Antibody replacements at the surface of an Amphi-Trp domain-containing protein

The target was an Amphi-Trp domain-containing protein from Fundidesulfovibrio.

Target sequence: MSDKTVLLDVEETMLRYDAAVALRKLADDLAQGTLPSAEGGVAVGETLKVEMKGKVKPKDAGVKGSLKVELSWRT

Starting antibody Fv, numbered sequentially along each chain: VH: EVQLVQSGAEVKKPGSSVKVSCKASGGTSRNYVISWVRQAPGQGLEWMGGILPIFGIANYAQKFQGRVTITADESTSTAYMELSSLRSEDTAVYYCARHLYQLPLINSWGQGTLVTVSS VL: NFMLTQPHSVSESPGKTVTISCTRSSGSIEYYGVYWYQQRPGSAPTTVIYRESGRPSGVPDRFSGSIDSSSNSASLTISGLKTEDEADYYCQSGDTRTDQIVFGGGTKLTVL

Structure prediction before any mutation:
């Protein structure tokens, strides 16, 4: 049985500009030091492990790309 | 495709309160805000506040702080807006609207609920 | 807090092009984004353009949006005007730090 609490879980198709706005919201939450939760907010640690990975590969007549961002902390 | 269905029209006296419901169907409620937007006759759209139902976190426009309460019942996929101390200028169509927490682009609108405040 | 300012009304003939402006009083409209809604009389609003260049499925390509960062404004442009385009148009933006949402005052489009 998982003892994890899921905070935010979004899987949506967006224009890249909308994705940028959504990321800015998360960045603003991060800078304020809290993320939304059932208790009103979960504190974010003062220091974070930051991992940003971009990839592209050929696919048919174009490319397939991805960008992954993972931020983790302990408090 | 998400559909938002609101409760029916109401006629209220000044000084009373009204509670409008908005039931969401046909989609996920995770990470979506239900906002409330009103429109007085012949006037524009006015955001009142919203709630992130999965966490019960509500946020209000300054104009309505203290008079409006927005709640949600996740088990029924229903959000509620209660406006107290009604005045004649509160006569309006009240819409619920759905958007992501991270992106205030409204994806779906309710059909609207006419609230008439008269003596 | 901020305001979004729109012209009260615009008009143009069928087949022509009209542009509706939306100016944000403070904070970058490009940073916070802008979205456009159409409201026909007696109906709920519907989304027309949900940012500078995006169009929801089913919205004709004669509808387009743009942002001018230097004037901190956005524009909704409708080319090839049709009589069914006659409606009220609202811009909307927000503030991701406070979760506030603001609509412009609305613009009545008349197709003469």
């Amino acid at each position: 049985m998982s003892d994890k609490t899921v905070l935010l879980d979004v899987e949506e198709t967006m224009l890249r500009y909308d994705a940028a706005v959504a990321l800015r919201k998360l960045a603003d939450d991060l800078a304020q030091g809290t993320l939304p939760s059932a208790e009103g907010g979960v504190a974010v640690g003062e220091t974070l492990k930051v991992e940003m990975k971009g990839k592209v590969k050929p696919k048919d007549a174009g490319v397939k790309g991805s960008l992954k961002v993972e931020l983790s902390w302990r408090t | 495709e998400v559909q938002l269905v609101q409760s029916g029209a109401e006629v209220k006296k000044p000084g009373s309160s009204v509670k409008v419901s908005c039931k969401a169907s046909g989609g996920t409620s995770r990470n979506y805000v239900i906002s409330w937007v009103r429109q007085a006759p012949g006037q524009g759209l006015e955001w009142m506040g919203g709630i992130l139902p999965i966490f019960g976190i509500a946020n209000y426009a300054q104009k309505f702080q203290g008079r409006v309460t927005i709640t949600a019942d996740e088990s029924t996929s229903t959000a509620y807006m209660e406006l107290s101390s009604l005045r004649s200028e509160d006569t309006a169509v009240y819409y619920c609207a759905r958007h992501l927490y991270q992106l205030p682009l409204i994806n779906s609108w309710g059909q609207g609920t006419l609230v008439t405040v008269s003596s | 807090n901020f305001m979004l300012t729109q012209p009260h009304s615009v008009s143009e003939s069928p087949g022509k092009t009209v542009t509706i402006s939306c100016t944000r009083s403070s904070g970058s409209i490009e940073y916070y984004g802008v979205y456009w809604y159409q409201q026909r009389p007696g109906s709920a609003p519907t989304t027309v353009i949900y940012r500078e260049s995006g169009r929801p499925s089913g919205v004709p390509d004669r509808f387009s949006g743009s942002i001018d960062s230097s004037s901190n404004s956005a524009s909704l442009t409708i080319s090839g005007l049709k009589t069914e385009d006659e409606a009220d148009y609202y811009c909307q933006s927000g503030d991701t730090r406070t979760d506030q949402i603001v609509f412009g005052g609305g613009t009545k489009l008349t197709v003469l």

All structures, and all effects on binding, were computed rather than measured.

The first mutant combined heavy Y32L with light G33P/R55S, and its predicted grip on the target loosened. Heavy Tyr32 had hydrogen bonded to target Glu12, while light Gly33 and Arg55 had only grazed target Val21 and Leu15, respectively. A leucine side chain cannot make that bond, and proline restricts a loop far more than glycine does. Either could have mattered, but the mutant could not be placed reliably on the target. The starting antibody remained the working design.

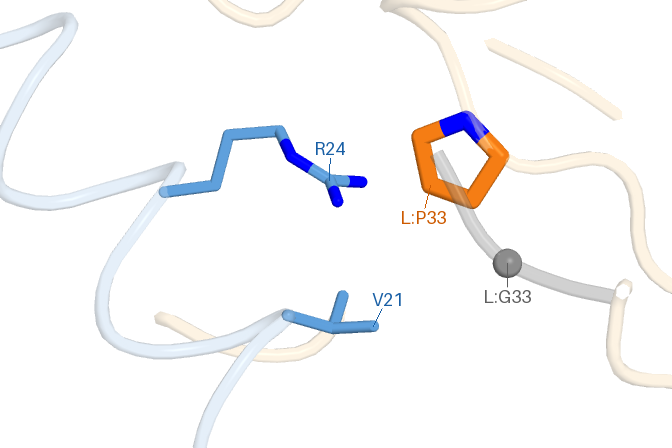
Light G33P beside target Val21 and Arg24, with the old side chain gray, the new one orange and target residues blue. The close-ups each come from a single predicted structure, whose polar contacts are dashed; the text goes by what most predictions agree on, which may be fewer bonds.

The heavy L105R change was predicted to help binding. Leu105, in CDR-H3, had scarcely reached target Asp18, whereas arginine formed a salt bridge with it. The likely benefit was a long, positively charged side chain meeting a carboxylate to which leucine had little to offer. This mutant became the working design.

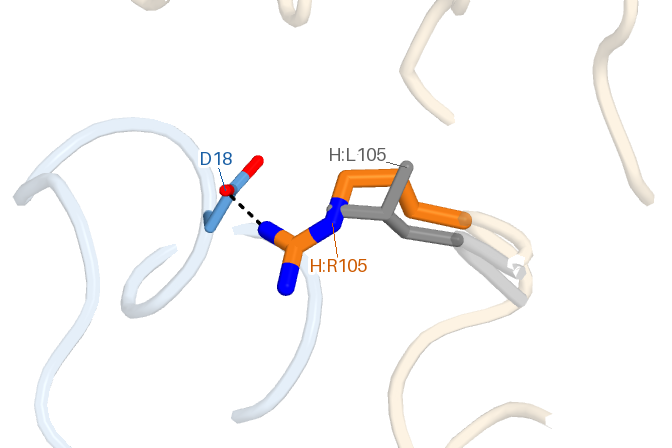
Heavy L105R with target Asp18.

When light Y31W/Y32N/P56L was applied, computed binding went up. In CDR-L1, Trp31 kept the tyrosine's packing against target Arg24 and its hydrogen bond to target Asp28. It lost a backbone hydrogen bond to Arg24, but now also packed against Asp28. Tryptophan can serve both purposes because its broad ring carries a hydrogen bond donor. Light Asn32 only brushed target Val21, while light Leu56 gave CDR-L2 a hydrophobic contact with target Leu15. Light Tyr35 also gained a hydrogen bond to target Asp18. No single replacement could be credited, and all three entered the working design.

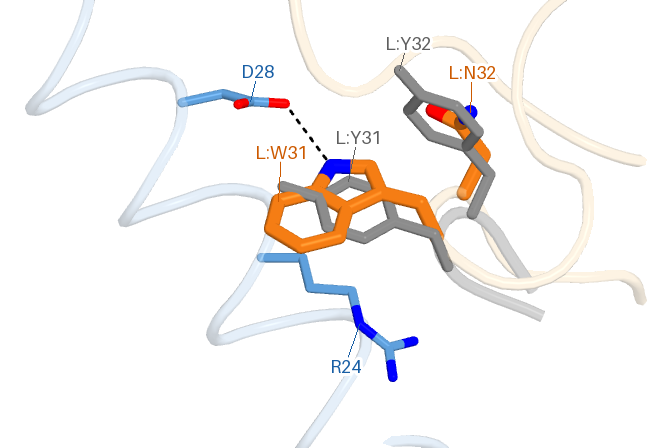
Light Y31W/Y32N with target Arg24 and Asp28.

Swapping in light T96G left an equally good binder in the prediction. Thr96, in CDR-L3, had lain against target Lys25 and Asp28 and hydrogen bonded to the latter. Glycine kept only the backbone hydrogen bond to Lys25. Elsewhere, heavy Leu100 and Gln102 gained packing, and light Arg97 lost a backbone hydrogen bond to target Gln32. The threonine side chain thus appeared dispensable, or its loss was offset. The working design kept Thr96.

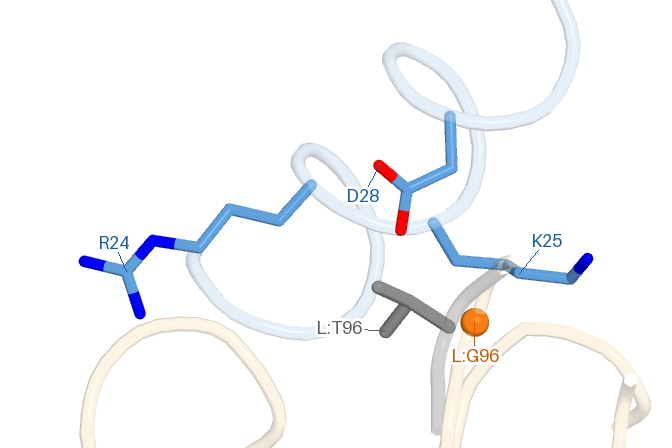
Light T96G with target Arg24, Lys25 and Asp28.

In the heavy F55K/I57Y/Y101N mutant, modelled recognition of the target was poorer. Phe55, in CDR-H2, had covered target Leu7, Pro36, Ser37 and Ala38, an uncharged patch that lysine hardly engaged. Heavy Tyr57 met target Gly40 in place of Pro36. In CDR-H3, Tyr101 had packed against target Leu8, Lys25 and Pro36 and hydrogen bonded to Lys25 and Asp29, but the shorter asparagine merely skimmed Lys25. Removing two well-placed aromatic rings plausibly explained the decline, and the mutant was set aside.

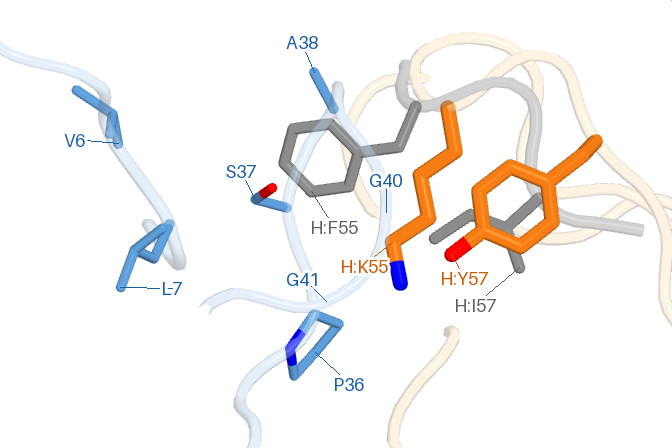
Heavy F55K/I57Y with target Leu7, Pro36, Ser37, Ala38 and Gly40.

With light T96Q swapped in, the antibody ended up a weaker predicted binder. Glutamine hydrogen bonded to the backbone of target Val21 and Lys25 and rested against Arg24 and Lys25, but gave up threonine's contacts with target Asp28. Glycine had lost those same contacts without penalty, so the contacts alone did not explain the result. Perhaps the longer side chain was costly to accommodate against the target helix. The replacement was not kept.

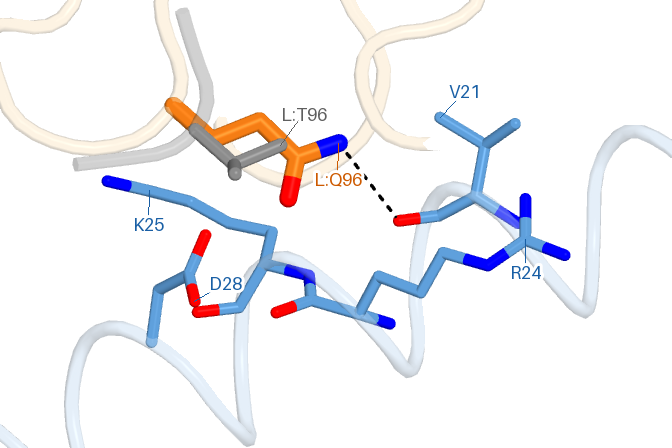
Light T96Q with target Val21, Arg24, Lys25 and Asp28.

For heavy L100V/Q102W, the computed grip on the target loosened. Within CDR-H3, Val100 packed against target Glu12, and Trp102 lay against target Lys25 instead of reaching Ala22 and Leu26 as glutamine had. Heavy Phe55 and Ile57 both lost their packing with target Pro36, and heavy Tyr101 lost its hydrogen bond to target Lys25. The bulky tryptophan may have displaced its neighbours, although its effect was not separated from the valine's. The working design stayed as it was.

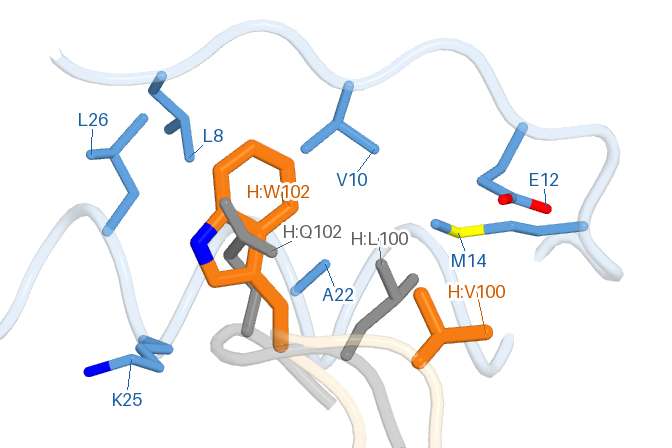
Heavy L100V/Q102W with target Val10, Glu12, Ala22, Lys25 and Leu26.

Heavy F55I/R105Q together with light T96S was predicted to hurt binding severely. Neutral heavy Gln105 could not maintain the salt bridge to target Asp18. Heavy Ile55 retained target Pro36 and Ser37 and added Gly40, but no longer spanned to Leu7 and Ala38. Light Ser96 preserved both of threonine's hydrogen bonds. Since even glycine had been tolerated there, the heavy chain replacements were the likelier causes. None of the three was retained.

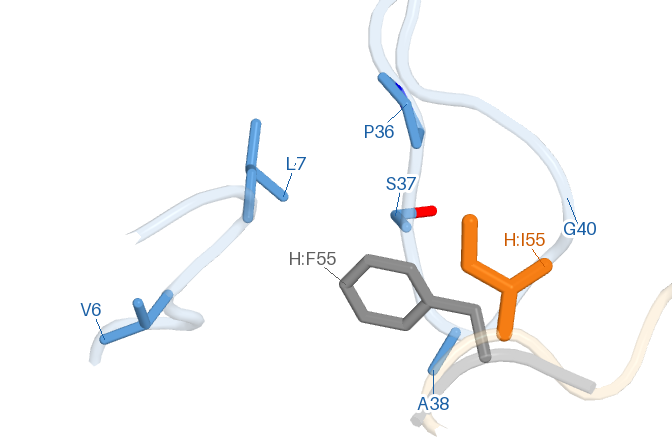
Heavy F55I with target Leu7, Pro36, Ser37, Ala38 and Gly40.

When heavy F55M and light G33L were applied, modelled binding went down sharply. Heavy Met55 contacted target Pro36 and Gly40 but let go of Leu7, Ser37 and Ala38, and heavy Ile57 came away from Pro36. Light Leu33 gained packing against target Tyr17 and Val21, yet added contacts did not rescue the mutant. A flexible methionine may have been a poor substitute for a flat ring, or CDR-L1 may have needed the freedom of glycine. Both replacements were dropped.

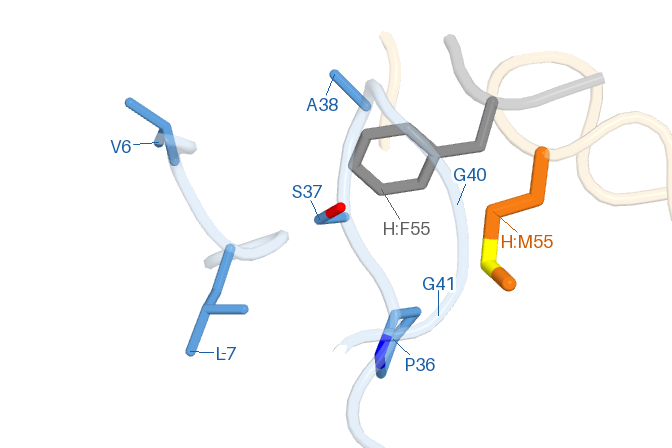
Heavy F55M with target Leu7, Pro36, Ser37, Ala38 and Gly40.

Swapping in light E52D left predicted binding about as good as before. Glu52, in CDR-L2, had made only glancing contact with target Tyr17, and aspartate made similarly faint contact with target Arg16. Shortening a peripheral side chain while preserving its charge apparently mattered little. The working design kept the glutamate.

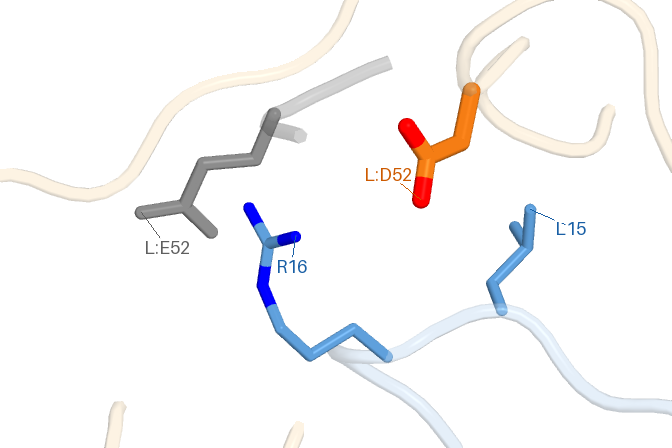
Light E52D with target Leu15 and Arg16, the old binder laid onto the new pose.

In the mutant carrying heavy Q102L and light T96G, computed recognition of the target was better. Heavy Leu102 kept glutamine's contacts with target Ala22 and Leu26 and added Leu8 and Lys25. These form a largely nonpolar surface, counting the hydrocarbon stem of the lysine, and such a surface generally suits leucine better than an amide. Light Gly96 again kept just its backbone hydrogen bond to target Lys25. Among other shifts, heavy Asn31 gained a hydrogen bond to the backbone of target Leu7, light Trp31 reached target Ala27, and heavy Tyr32 lost its bond to target Glu12. Because T96G alone had been neutral on the same background, Q102L probably supplied the gain, though the two might have cooperated. Both joined the working design.

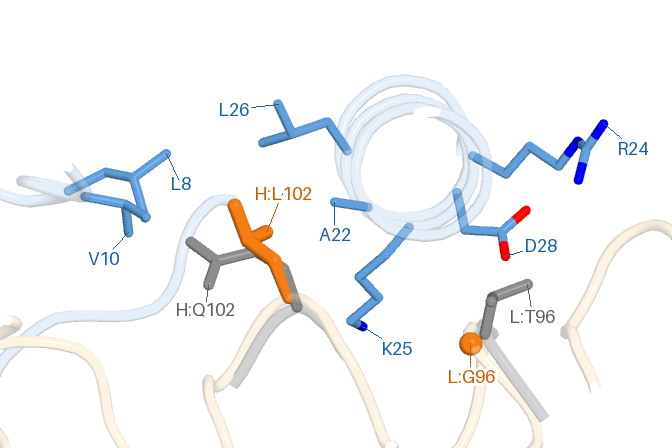
Heavy Q102L and light T96G with target Leu8, Ala22, Lys25, Leu26 and Asp28.

With heavy N31H/R105N and light D99G swapped in, the antibody ended up a far weaker binder in the model. Two salt bridges disappeared, one from heavy Arg105 to target Asp18 and the other from light Asp99 to target Lys25. In CDR-H1, His31 packed along target Leu7, Leu8 and Asp9 and kept the hydrogen bond to the Leu7 backbone, but lost the one to Asp9. The missing charge pairs offered the simplest explanation, although their separate costs were unknown. The mutant was discarded.

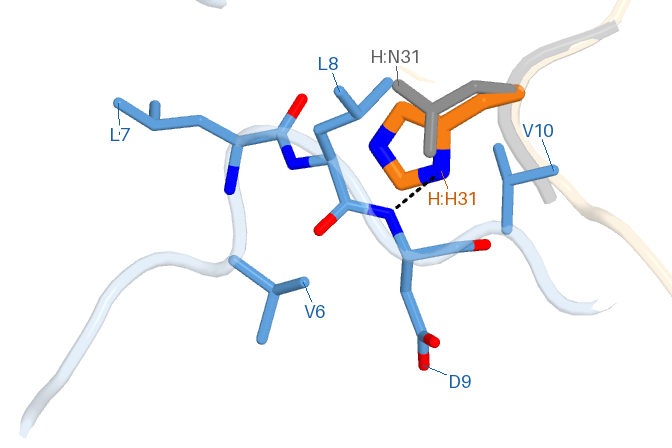
Heavy N31H with target Val6 through Val10.

The predicted grip of the heavy Y101F/R105P mutant loosened greatly. Heavy Tyr101 had hydrogen bonded to target Lys25 and Asp29, and heavy Arg105 had paired with target Asp18. No dependable model of the new complex emerged, so only chemistry could suggest a reason: phenylalanine lacks the hydroxyl, while proline removes the charge and could distort CDR-H3. The working design was unchanged.

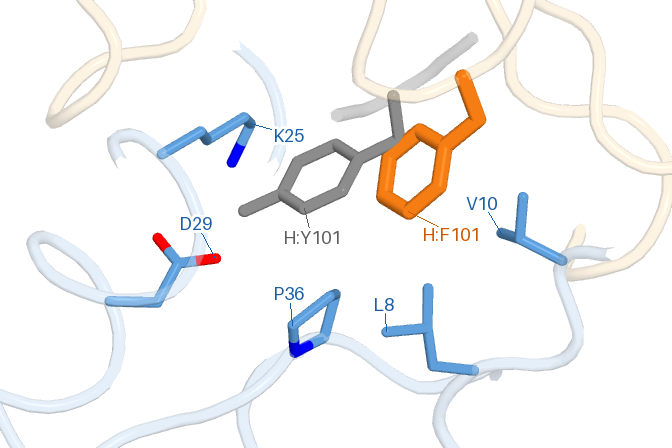
Heavy Y101F with target Leu8, Val10, Lys25, Asp29 and Pro36.

The light W31Y/G96T change, which restored two starting residues, hurt computed binding. Light Tyr31 still hydrogen bonded to target Asp28 and regained its backbone bond to target Arg24, but lacked tryptophan's packing against Ala27 and Asp28. Light Thr96 recovered its hydrogen bond to target Asp28, while heavy Arg105 and light Tyr35 lost packing against target Asp18. The earlier tie between threonine and glycine pointed to the smaller ring as the cause, without proving it. The working design kept light Trp31 and Gly96.

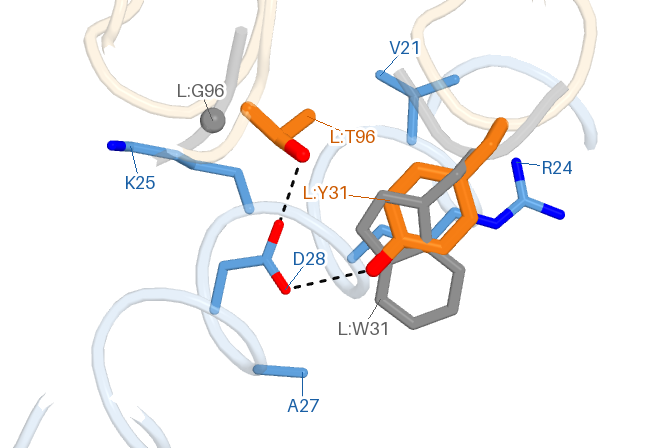
Light W31Y/G96T with target Arg24, Lys25, Ala27 and Asp28.

When heavy N31Q/Y101F was applied, predicted binding fell steeply. Heavy Gln31, one methylene longer than asparagine, lay along target Leu8, Asp9 and Val10 but made neither hydrogen bond to the backbone of Leu7 and Asp9. Heavy Phe101 still packed against target Lys25 and Pro36, but the hydrogen bonds to Lys25 and Asp29 were gone. Both positions stayed in contact while losing their polar bonds, which suggested that packing alone was insufficient at one or both. Neither replacement was adopted.

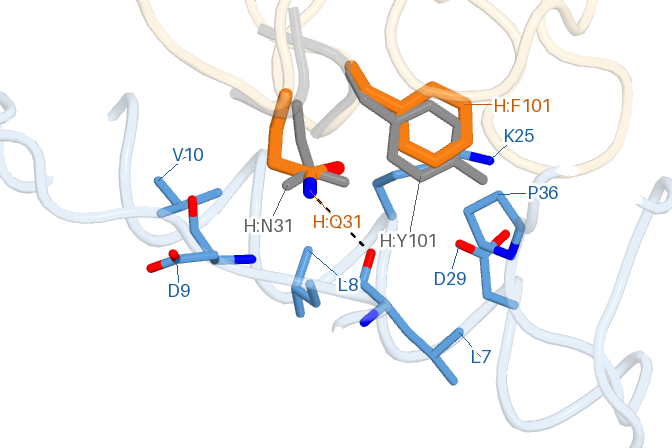
Heavy N31Q/Y101F with target Leu7, Asp9, Lys25, Asp29 and Pro36.

The best design overall carried heavy Q102L/L105R and light Y31W/Y32N/P56L/T96G. It was predicted to bind far better than the starting antibody, and its interface was modelled with confidence.

Final sequence: VH: EVQLVQSGAEVKKPGSSVKVSCKASGGTSRNYVISWVRQAPGQGLEWMGGILPIFGIANYAQKFQGRVTITADESTSTAYMELSSLRSEDTAVYYCARHLYLLPRINSWGQGTLVTVSS VL: NFMLTQPHSVSESPGKTVTISCTRSSGSIEWNGVYWYQQRPGSAPTTVIYRESGRLSGVPDRFSGSIDSSSNSASLTISGLKTEDEADYYCQSGDGRTDQIVFGGGTKLTVL

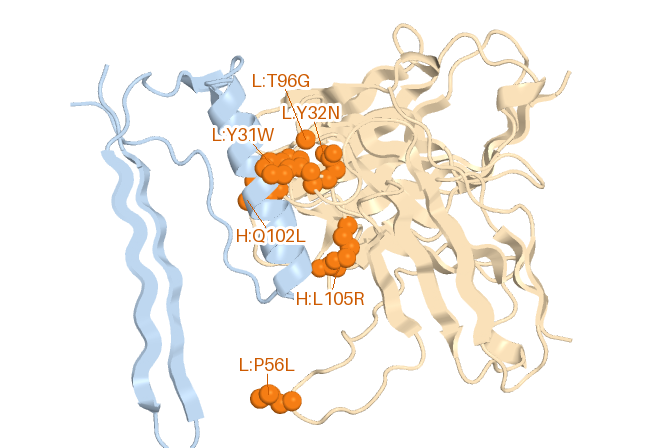
The whole final complex, with the target pale blue, the binder pale orange and side chains that differ from the start as orange spheres.

The predictions favored a CDR-H3 that matched the mixed chemistry of the target helix. The clearest preference was for a positive charge, heavy Arg105, opposite target Asp18. Next came a medium-sized hydrophobic residue, heavy Leu102, against target Leu8, Ala22 and Leu26, with heavy Leu100 and Leu103 packing nearby. Heavy Tyr101 supplied both a ring for target Pro36 and hydrogen bonds to target Lys25 and Asp29.

Around that core, the favored design placed an aromatic heavy Phe55 across target Leu7 and Pro36 to Ala38, supported by heavy Ile57, and a short amide, heavy Asn31, against the target backbone at Leu7 and Asp9. The light chain offered the broad ring of Trp31 to target Arg24, Ala27 and Asp28, Tyr35 to target Tyr17 and Asp18, Arg97 to target Asp28 and Gln32, and the negative charge of Asp99 to target Lys25. These assignments, like that of heavy Tyr101, rested on combined replacements or on contacts alone. At light position 96, a small residue making a backbone hydrogen bond was enough.

The predictions disfavored glutamine at light position 96, along with combinations that removed salt bridges, stripped the hydrogen bonds from heavy positions 31 and 101, replaced the ring at heavy 55, put tryptophan at heavy 102 or replaced light Gly33. Extra contacts did not reliably improve computed binding, which appeared to depend more on how well each side chain's charge, size and hydrogen bonding suited the patch it faced.